# Shaping an antibody against a methyltransferase subunit

Target, a type I restriction-modification methyltransferase subunit (possibly one domain): MAETNTSNVGFEKQIWDAACVLRGNLDASEYKSVVLGLIFLKYISDRFEVKYQELVDEGDGFEEDKDEYTAENIFFVPENARWSVIAAAAHTSEIGTVIDDAMRAIEQENKRLKDILPKNFARQELDKRRLGDVVDLFTNIQR

Starting antibody Fv: VH: EVQLVESGGGLVQPGGSLRLSCAASGFIFLQYQMSWVRQAPGKGPEWVANIYPDGKNKHYVDSVKGRFTISRDNAKNSLYLQMNSLRAEDTAVYYCARFNSNSKYFDYWGQGTLVTVSS VL: DIQMTQSPSSLSASVGDRVTVTCRASEFIRGSLNWYQQKPGKAPKVLIYATDNLQSGVPSRFSGSGSGTDFTLTISSLQPEDFATYYCQQSNSKTWTFGQGTKLEIK

Structure prediction before any mutation:
């Protein structure tokens, strides 16, 4: 049996698992926004990190030059928005603020994303422990 | 209010070792690159070392490579500089500095800790 | 490493004077050129970042200009609190260097 859906099953499972973590905390429209926002953030981060590592390996010091990413239609991820920073904050009381700061920083550096990314991860009704569990879930995703 | 407080300076003989600390408060420490910048008496500042938020990407001025190690503990909001094989030319006030990576400048500095390397 | 050379090394001026300090880089700078003020016994404080951007809380009499290898800090009307040492600093992606300083003294 050819399982052409193996990568899709993994991606859909990740969405399902994240939704399940949040369902008891938020209504459907709210946890959808949280899950989709984090999926997009992780996607941006993974694409950025591939190019970042290529530039580091070239050794010319251009890994922090936004133009190197824009030339290939890769969104530039500012330092405070990188997934390693978000993952380090996953089980701190500041995780919501760290994610909101990341979203703002990405929009500031990438005008095409202005006002697209959700920035309400710090709100009180969002359980920060569950949010951290979702961040852990996405941290363990293979590209 | 951003605050950076250095400690651990002192008098040490050439070849000795010293560990500097910097306690940070008033901002989310794990979001920022941090540096040590030193200033010898009567001289301008010299950047010494920088560390990225993840604690793994580190850079040093050539004169300290192999002798100094920058590190951070994000859970304790603390920056460190381990200084080994100290030399007379390492004598300086050592500043903890926060790096604004968006515009690439040092936006906050501590008051410094004095390291004197003398026989 | 990019060497930063400031001139003059020292300067005497009176309150109200217009003062200009220059900074030359040994290589073309694409990145940020920053200006810091330092008073005796104190840490440096940023005045200007990225050539011509005034840091919040810094008086508008301070301004920066320049490009490539030649950069200038200007104080349009010198005040008593401006007597200090001024440093330029470049922040290329891997190495960051300061000028040797310009000491501004009261005449």
């Amino acid at each position: 049996m050819a399982e052409t859906n193996t990568s899709n099953v993994g991606f859909e499972k990740q969405i399902w698992d994240a939704a399940c973590v949040l369902r008891g905390n938020l209504d459907a429209s709210e946890y959808k926004s949280v899950v989709l926002g984090l999926i997009f953030l992780k996607y941006i981060s993974d694409r950025f990190e591939v190019k970042y590592q290529e530039l580091v390996d070239e050794g010319d010091g251009f890994e922090e030059d936004k133009d190197e990413y824009t030339a290939e239609n890769i969104f530039f991820v500012p330092e405070n928005a990188r997934w390693s920073v978000i993952a380090a904050a996953a089980h701190t009381s500041e995780i919501g603020t760290v994610i909101d700061d990341a979203m703002r920083a990405i929009e500031q550096e990438n005008k095409r994303l202005k006002d697209i990314l959700p920035k309400n991860f710090a709100r009180q009704e969002l359980d920060k422990r569950r949010l951290g569990d979702v961040v852990d879930l996405f941290t363990n995703i293979q590209r | 209010e951003v605050q950076l407080v250095e400690s651990g300076g002192g008098l040490v003989q050439p070849g000795g070792s010293l560990r500097l600390s910097c306690a940070a408060s008033g901002f989310i420490f794990l979001q920022y690159q941090m540096s040590w910048v030193r200033q010898a008496p009567g001289k301008g500042p010299e950047w010494v070392a920088n560390i990225y938020p993840d604690g793994k990407n580190k850079h040093y001025v050539d004169s300290v490579k192999g002798r100094f190690t920058i590190s951070r503990d994000n859970a304790k909001n603390s920056l460190y500089l381990q200084m080994n094989s100290l030399r007379a030319e390492d004598t300086a006030v050592y500043y903890c500095a926060r790096f604004n990576s968006n515009s690439k400048y040092f936006d906050y500095w501590g008051q410094g800790t004095l390291v004197t390397v003398s026989s | 490493d990019i060497q930063m050379t400031q001139s003059p090394s020292s300067l005497s001026a009176s309150v109200g004077d217009r003062v200009t300090v220059t900074c030359r880089a040994s290589e073309f700078i694409r990145g940020s050129l920053n200006w810091y003020q330092q008073k005796p016994g104190k840490a440096p404080k940023v005045l200007i970042y990225a050539t011509d951007n005034l840091q919040s809380g810094v008086p508008s009499r301070f301004s920066g200009s320049g490009s490539g290898t030649d950069f200038t800090l200007t104080i349009s009307s010198l005040q008593p609190e401006d007597f200090a040492t001024y440093y330029c600093q470049q922040s290329n992606s891997k190495t960051w260097t300061f000028g040797q300083g310009t000491k501004l003294e009261i005449k």

The site is largely helical and rich in acidic residues, including E64, D65 and E79, with a nonpolar patch around V85 and A89. Antibody residues are marked HC (heavy chain) or LC (light chain) and numbered sequentially along each chain; unmarked residues are the target's.

All structures here, and all verdicts on whether binding rises, falls or holds, come from computation rather than measurement. Each design is compared with the parent, the best design so far.

## The HC loops around A89 and E79

Design 1. HC L30 rests on A89, and HC P53 on E79 and V85. What follows from L to Y at position 30 and P to M at position 53?

Result: The design ranks worse and cannot be placed reliably on the target. Both side chains grow, so crowding is possible.

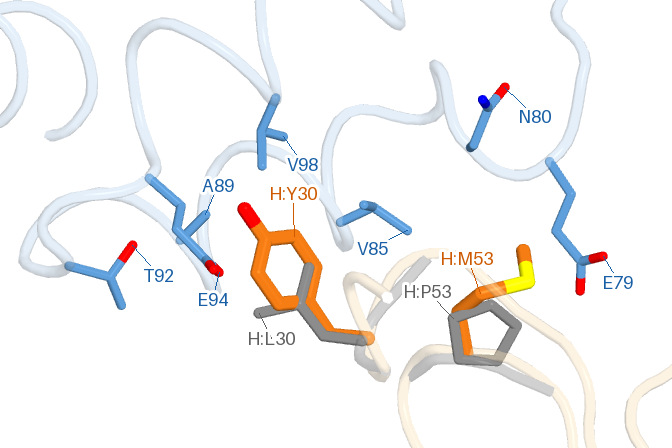
HC L30Y and P53M overlaid on the parent's pose near E79, V85 and A89, with old side chains gray, new ones orange and target residues blue. Only one of the repeated predictions is pictured each time, with dashes for its possible hydrogen bonds; the discussion ignores those that don't recur across predictions.

Design 2. HC L30 touches A89, while HC N57 hydrogen-bonds to Y52. How do L to G at position 30 and N to D at position 57 fare?

Result: The pair is expected to hurt, and the binding geometry is uncertain. Glycine gives up a nonpolar side chain, and aspartate may be repelled by the acidic surface.

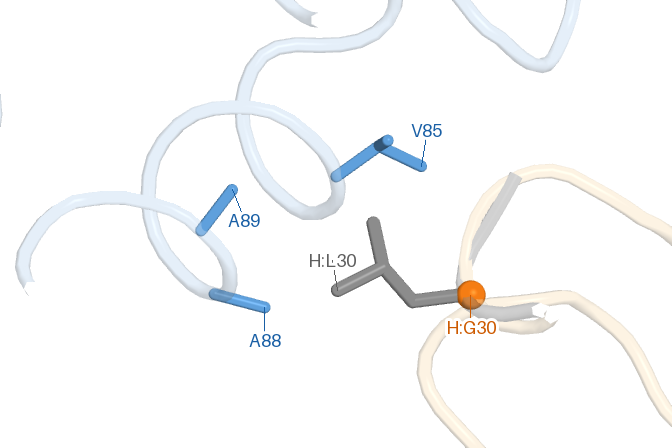
HC L30G overlaid on the parent's pose near V85, A88 and A89.

Design 3. HC Q31 contacts N80 and hydrogen-bonds to D101, HC Y52 bonds to E64 and lies against E79, and LC K94 touches G61. What about Q to L at HC position 31, Y to H at HC position 52 and K to H at LC position 94?

Result: The modelled interaction gets weaker, with no dependable pose. Leucine cannot bond to D101, though any of the swaps could be responsible.

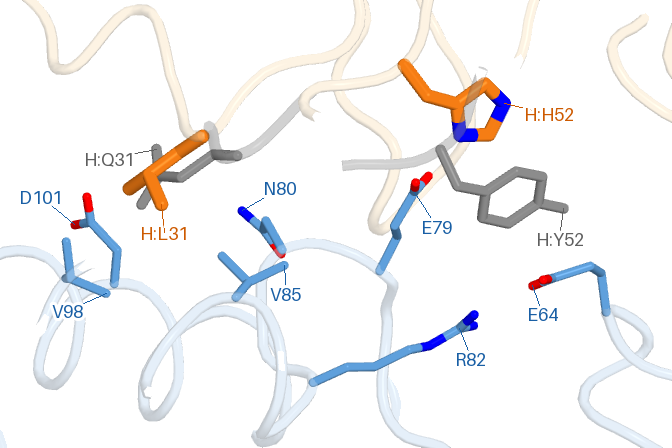
HC Q31L and Y52H near E64, E79, N80 and D101.

Design 4. HC Y52 and HC P53 both lean on E79, also reaching E64 and V85 respectively; HC S103 has no lasting contact. What comes of Y to Q at position 52, P to A at position 53 and S to D at position 103?

Result: This ranks far better and becomes the parent. HC Q52 hydrogen-bonds to both Y52 and E64, the backbone of HC A53 bonds to E79, and HC D54 gains a bond to S84. HC D103 still makes no steady contact. Replacing proline frees a backbone NH, a plausible benefit, but the three swaps share the credit.

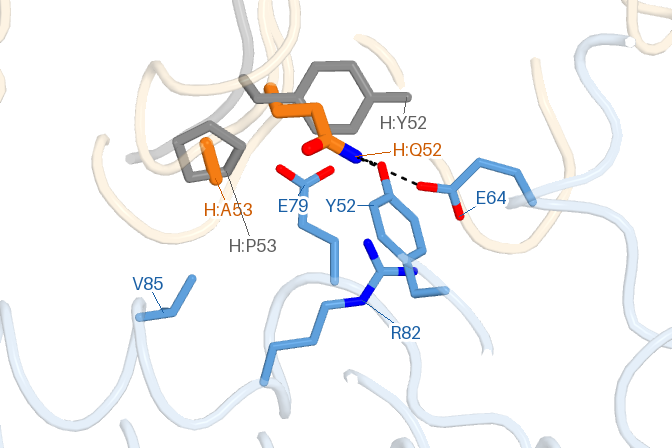
HC Y52Q and P53A near Y52, E64, E79 and V85.

## The HC contacts with S84, D101 and E79

Design 5. HC Q33 hydrogen-bonds to E79, and HC D54 to S84. What is the effect of Q to Y at position 33 and D to W at position 54?

Result: They are predicted to destabilize the complex greatly, leaving its arrangement unclear. The rings may be too bulky.

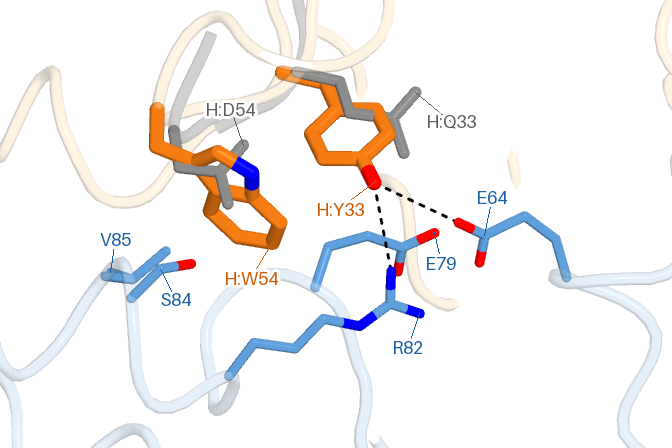
HC Q33Y and D54W near E64, E79 and S84.

Design 6. HC L30 meets A89, HC D54 bonds to S84 and HC N57 bonds to Y52. How does the antibody take L to M at position 30, D to H at position 54 and N to Q at position 57?

Result: It ranks far worse. No trustworthy pose emerges, so contacts cannot explain the drop.

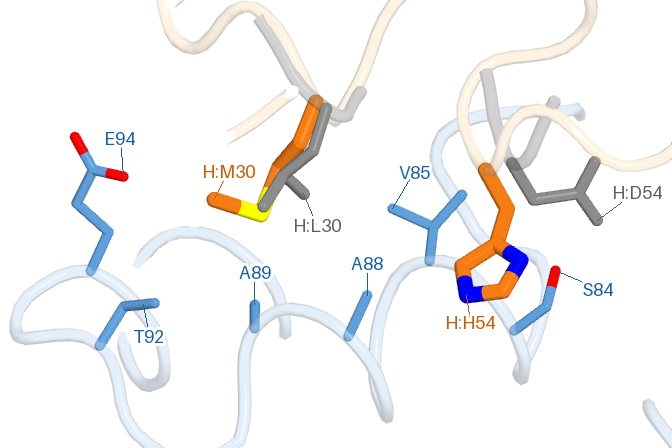
HC L30M and D54H near S84, V85, A88 and A89.

Design 7. HC I28 lies against E94, T97 and V98, and HC Q31 bonds to D101. What happens with I to T at position 28 and Q to L at position 31?

Result: The modelled interaction gets much weaker and the placement is doubtful. Less nonpolar surface and the loss of a hydrogen-bond donor are possible causes.

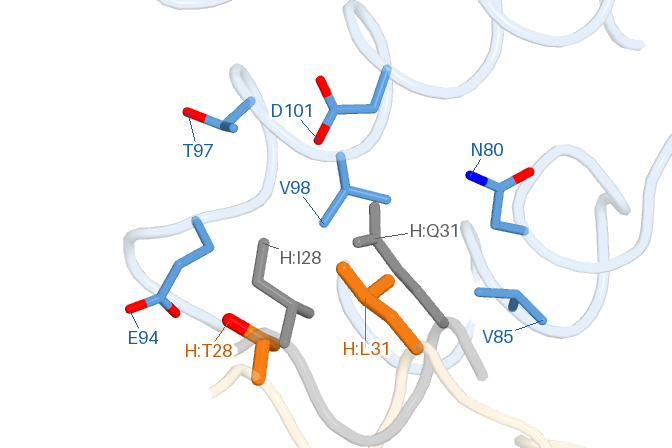
HC I28T and Q31L near E94, T97, V98 and D101.

Design 8. HC Q33 bonds to E79, HC N57 bonds to Y52 and HC H59 grazes E63. What do Q to K at position 33, N to I at position 57 and H to W at position 59 bring?

Result: They are expected to hurt badly, and no pose is convincing. Lysine might seem suited to E79, but isoleucine cannot keep the side-chain bond to Y52.

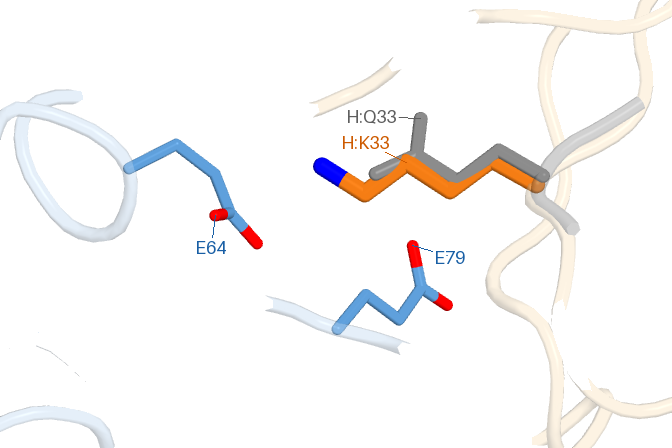
HC Q33K overlaid on the parent's pose near E64 and E79.

## The acidic loop and the V85 patch

Design 9. HC Q52 bonds to Y52 and E64, while LC S93 only brushes G61 and F62. How do Q to P at HC position 52 and S to N at LC position 93 compare?

Result: The design ranks better and takes over as parent. HC P52 merely skims E79, but LC N93 bonds to the D60 backbone and rests on F62. HC Q33 adds a bond to E64, and HC N57 bonds to E63 and touches V56. These gains may outweigh the lost glutamine bonds.

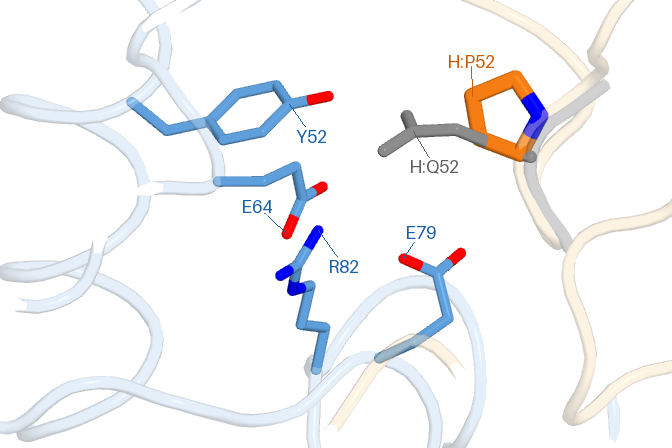
HC Q52P near Y52, E64 and E79.

Design 10. HC P52 has slight contact with E79, and HC D54 bonds to S84. Where do P to Q at position 52 and D to V at position 54 lead?

Result: The pair is predicted to stabilize the complex and is carried forward. HC Q52 bonds to Y52 again, HC V54 nestles against S84, V85 and A88, and HC L30 reaches A88, although HC N57 leaves V56. Valine probably suits this mostly nonpolar patch, but neither swap is tested alone.

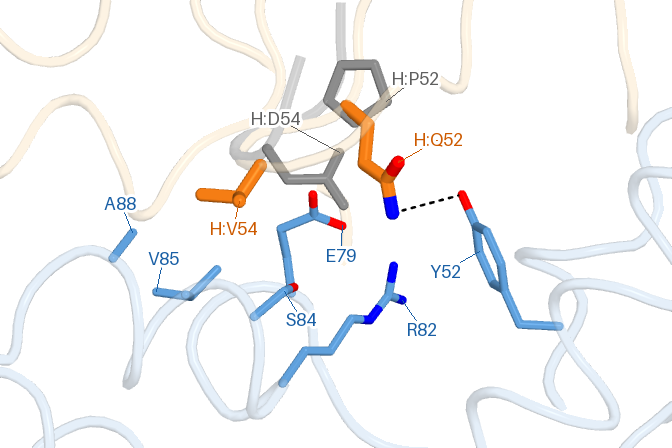
HC P52Q and D54V near Y52, S84, V85 and A88.

Design 11. HC Q33 bonds to E64 and E79, HC S101 grazes E79, and LC R30 lies on F62 and forms salt bridges with D65 and E68. What about Q to R at HC position 33, S to K at HC position 101 and R to I at LC position 30?

Result: It ranks far worse, without a reliable pose. Isoleucine cannot form salt bridges, and the long new HC side chains may not fit.

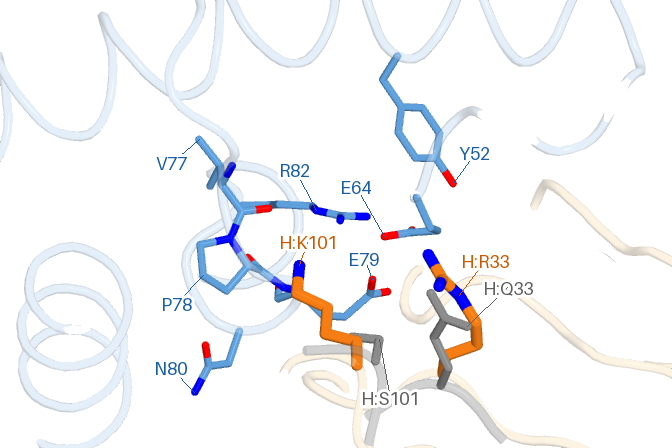
HC Q33R and S101K overlaid on the parent's pose near E64 and E79.

Design 12. HC A53 bonds to E79 through its backbone, HC V54 covers the V85 patch, and LC K94 bonds to the G59 backbone. What follows from A to N at HC position 53, V to M at HC position 54 and K to H at LC position 94?

Result: The modelled interaction gets much weaker. Both HC positions keep their contacts, and HC L30 gains V85. LC H94 trades G59 for a bond to E63, while HC N57 and HC H59 lose their bonds to E63 and HC Q33 loses its bond to E64. Disruption of this polar network is a likely cause.

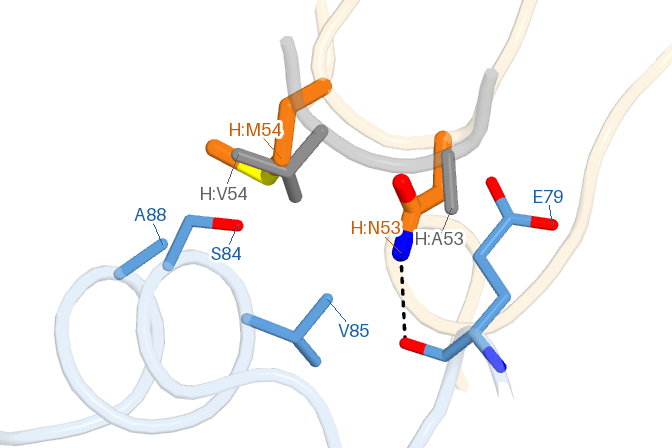
HC A53N and V54M near E79, S84, V85 and A88.

Design 13. HC Q52 bonds to Y52, and HC V54 touches S84, V85 and A88. How do Q to Y at position 52 and V to D at position 54, both starting residues, fare?

Result: They are expected to hurt considerably. HC Y52 bonds to E64 and HC D54 to S84, but HC Q33 loses E64, HC N57 loses E63, and the contacts of HC positions 30 and 54 with A88 disappear. Tyrosine may displace HC Q33 from E64.

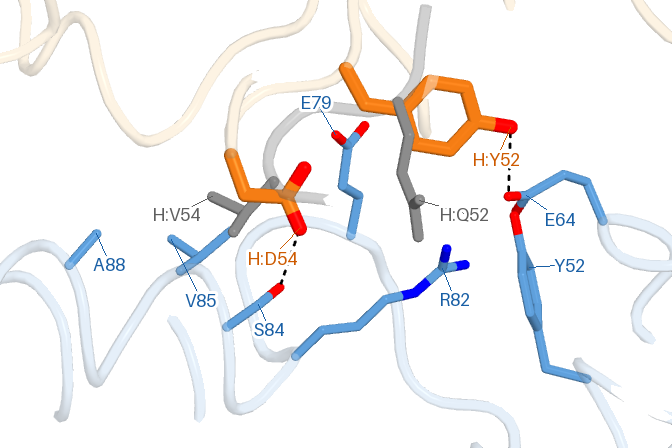
HC Q52Y and V54D near Y52, E64, S84 and A88.

Design 14. HC Q52 bonds to Y52, HC V54 sits by V85, and LC N93 bonds to the D60 backbone. What comes of Q to R at HC position 52, V to D at HC position 54 and N to Y at LC position 93?

Result: This ranks far worse, and the antibody shifts. HC R52 forms salt bridges with E58 and E68, but HC D54 has no steady contact and LC Y93 only skims the loop. HC L30, HC Q33 and HC N57 lose A88, E64 and E63 respectively. The new charge pairs apparently cannot compensate.

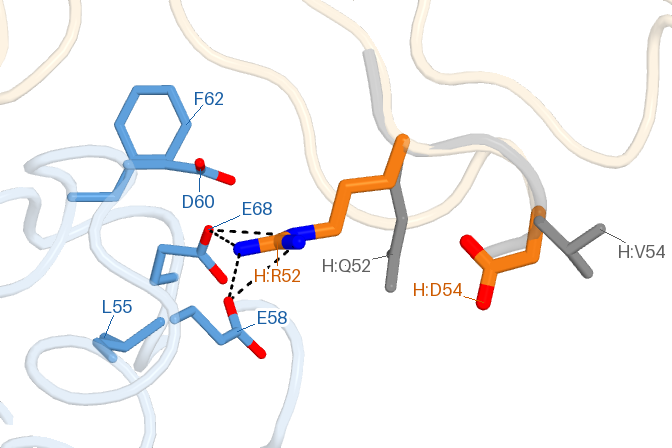
HC Q52R and V54D, with the parent overlaid on the new pose, near E58, F62 and E68.

## What the target favors

Design 10 is the best overall, ranking far better than the start with a confidently modelled interface. It carries HC Q52, A53, V54 and D103, plus LC N93.

Final sequence: VH: EVQLVESGGGLVQPGGSLRLSCAASGFIFLQYQMSWVRQAPGKGPEWVANIQAVGKNKHYVDSVKGRFTISRDNAKNSLYLQMNSLRAEDTAVYYCARFNSNDKYFDYWGQGTLVTVSS VL: DIQMTQSPSSLSASVGDRVTVTCRASEFIRGSLNWYQQKPGKAPKVLIYATDNLQSGVPSRFSGSGSGTDFTLTISSLQPEDFATYYCQQSNNKTWTFGQGTKLEIK

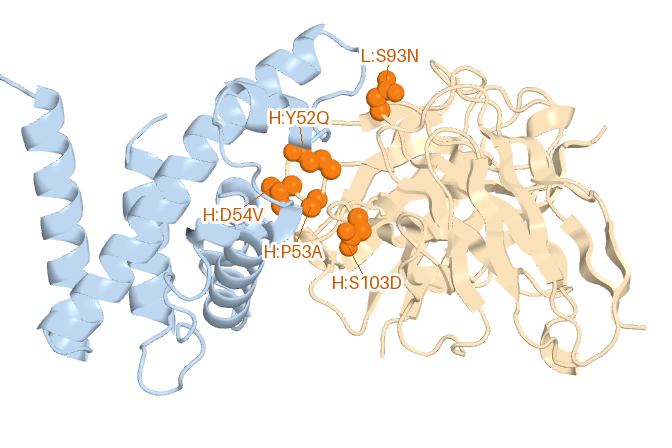
The final complex, with the target pale blue, the antibody pale orange and side chains that differ from the start as orange spheres.

The predictions favor modest nonpolar side chains on the helices: HC I28 against E94 and V98, with HC L30 and HC V54 covering V85, A88 and A89 between them. The polar surface suits neutral hydrogen bonders: HC Q31 for D101, HC Q33 for E64 and E79, HC Q52 and HC N57 for Y52, and HC N57 and HC H59 for E63. Small HC A53 offers its backbone to E79, while HC N102 and HC K104 bond to K66 and the E64 backbone.

Along the acidic loop, the models favor keeping LC R30 by D65 and E68, with LC N93 and LC K94 bonding to the backbone. They disfavor combinations that add bulky rings, remove these hydrogen bonds or put positive charge at HC positions 33, 52 or 101. Because every design combines swaps, each single-position preference remains an inference.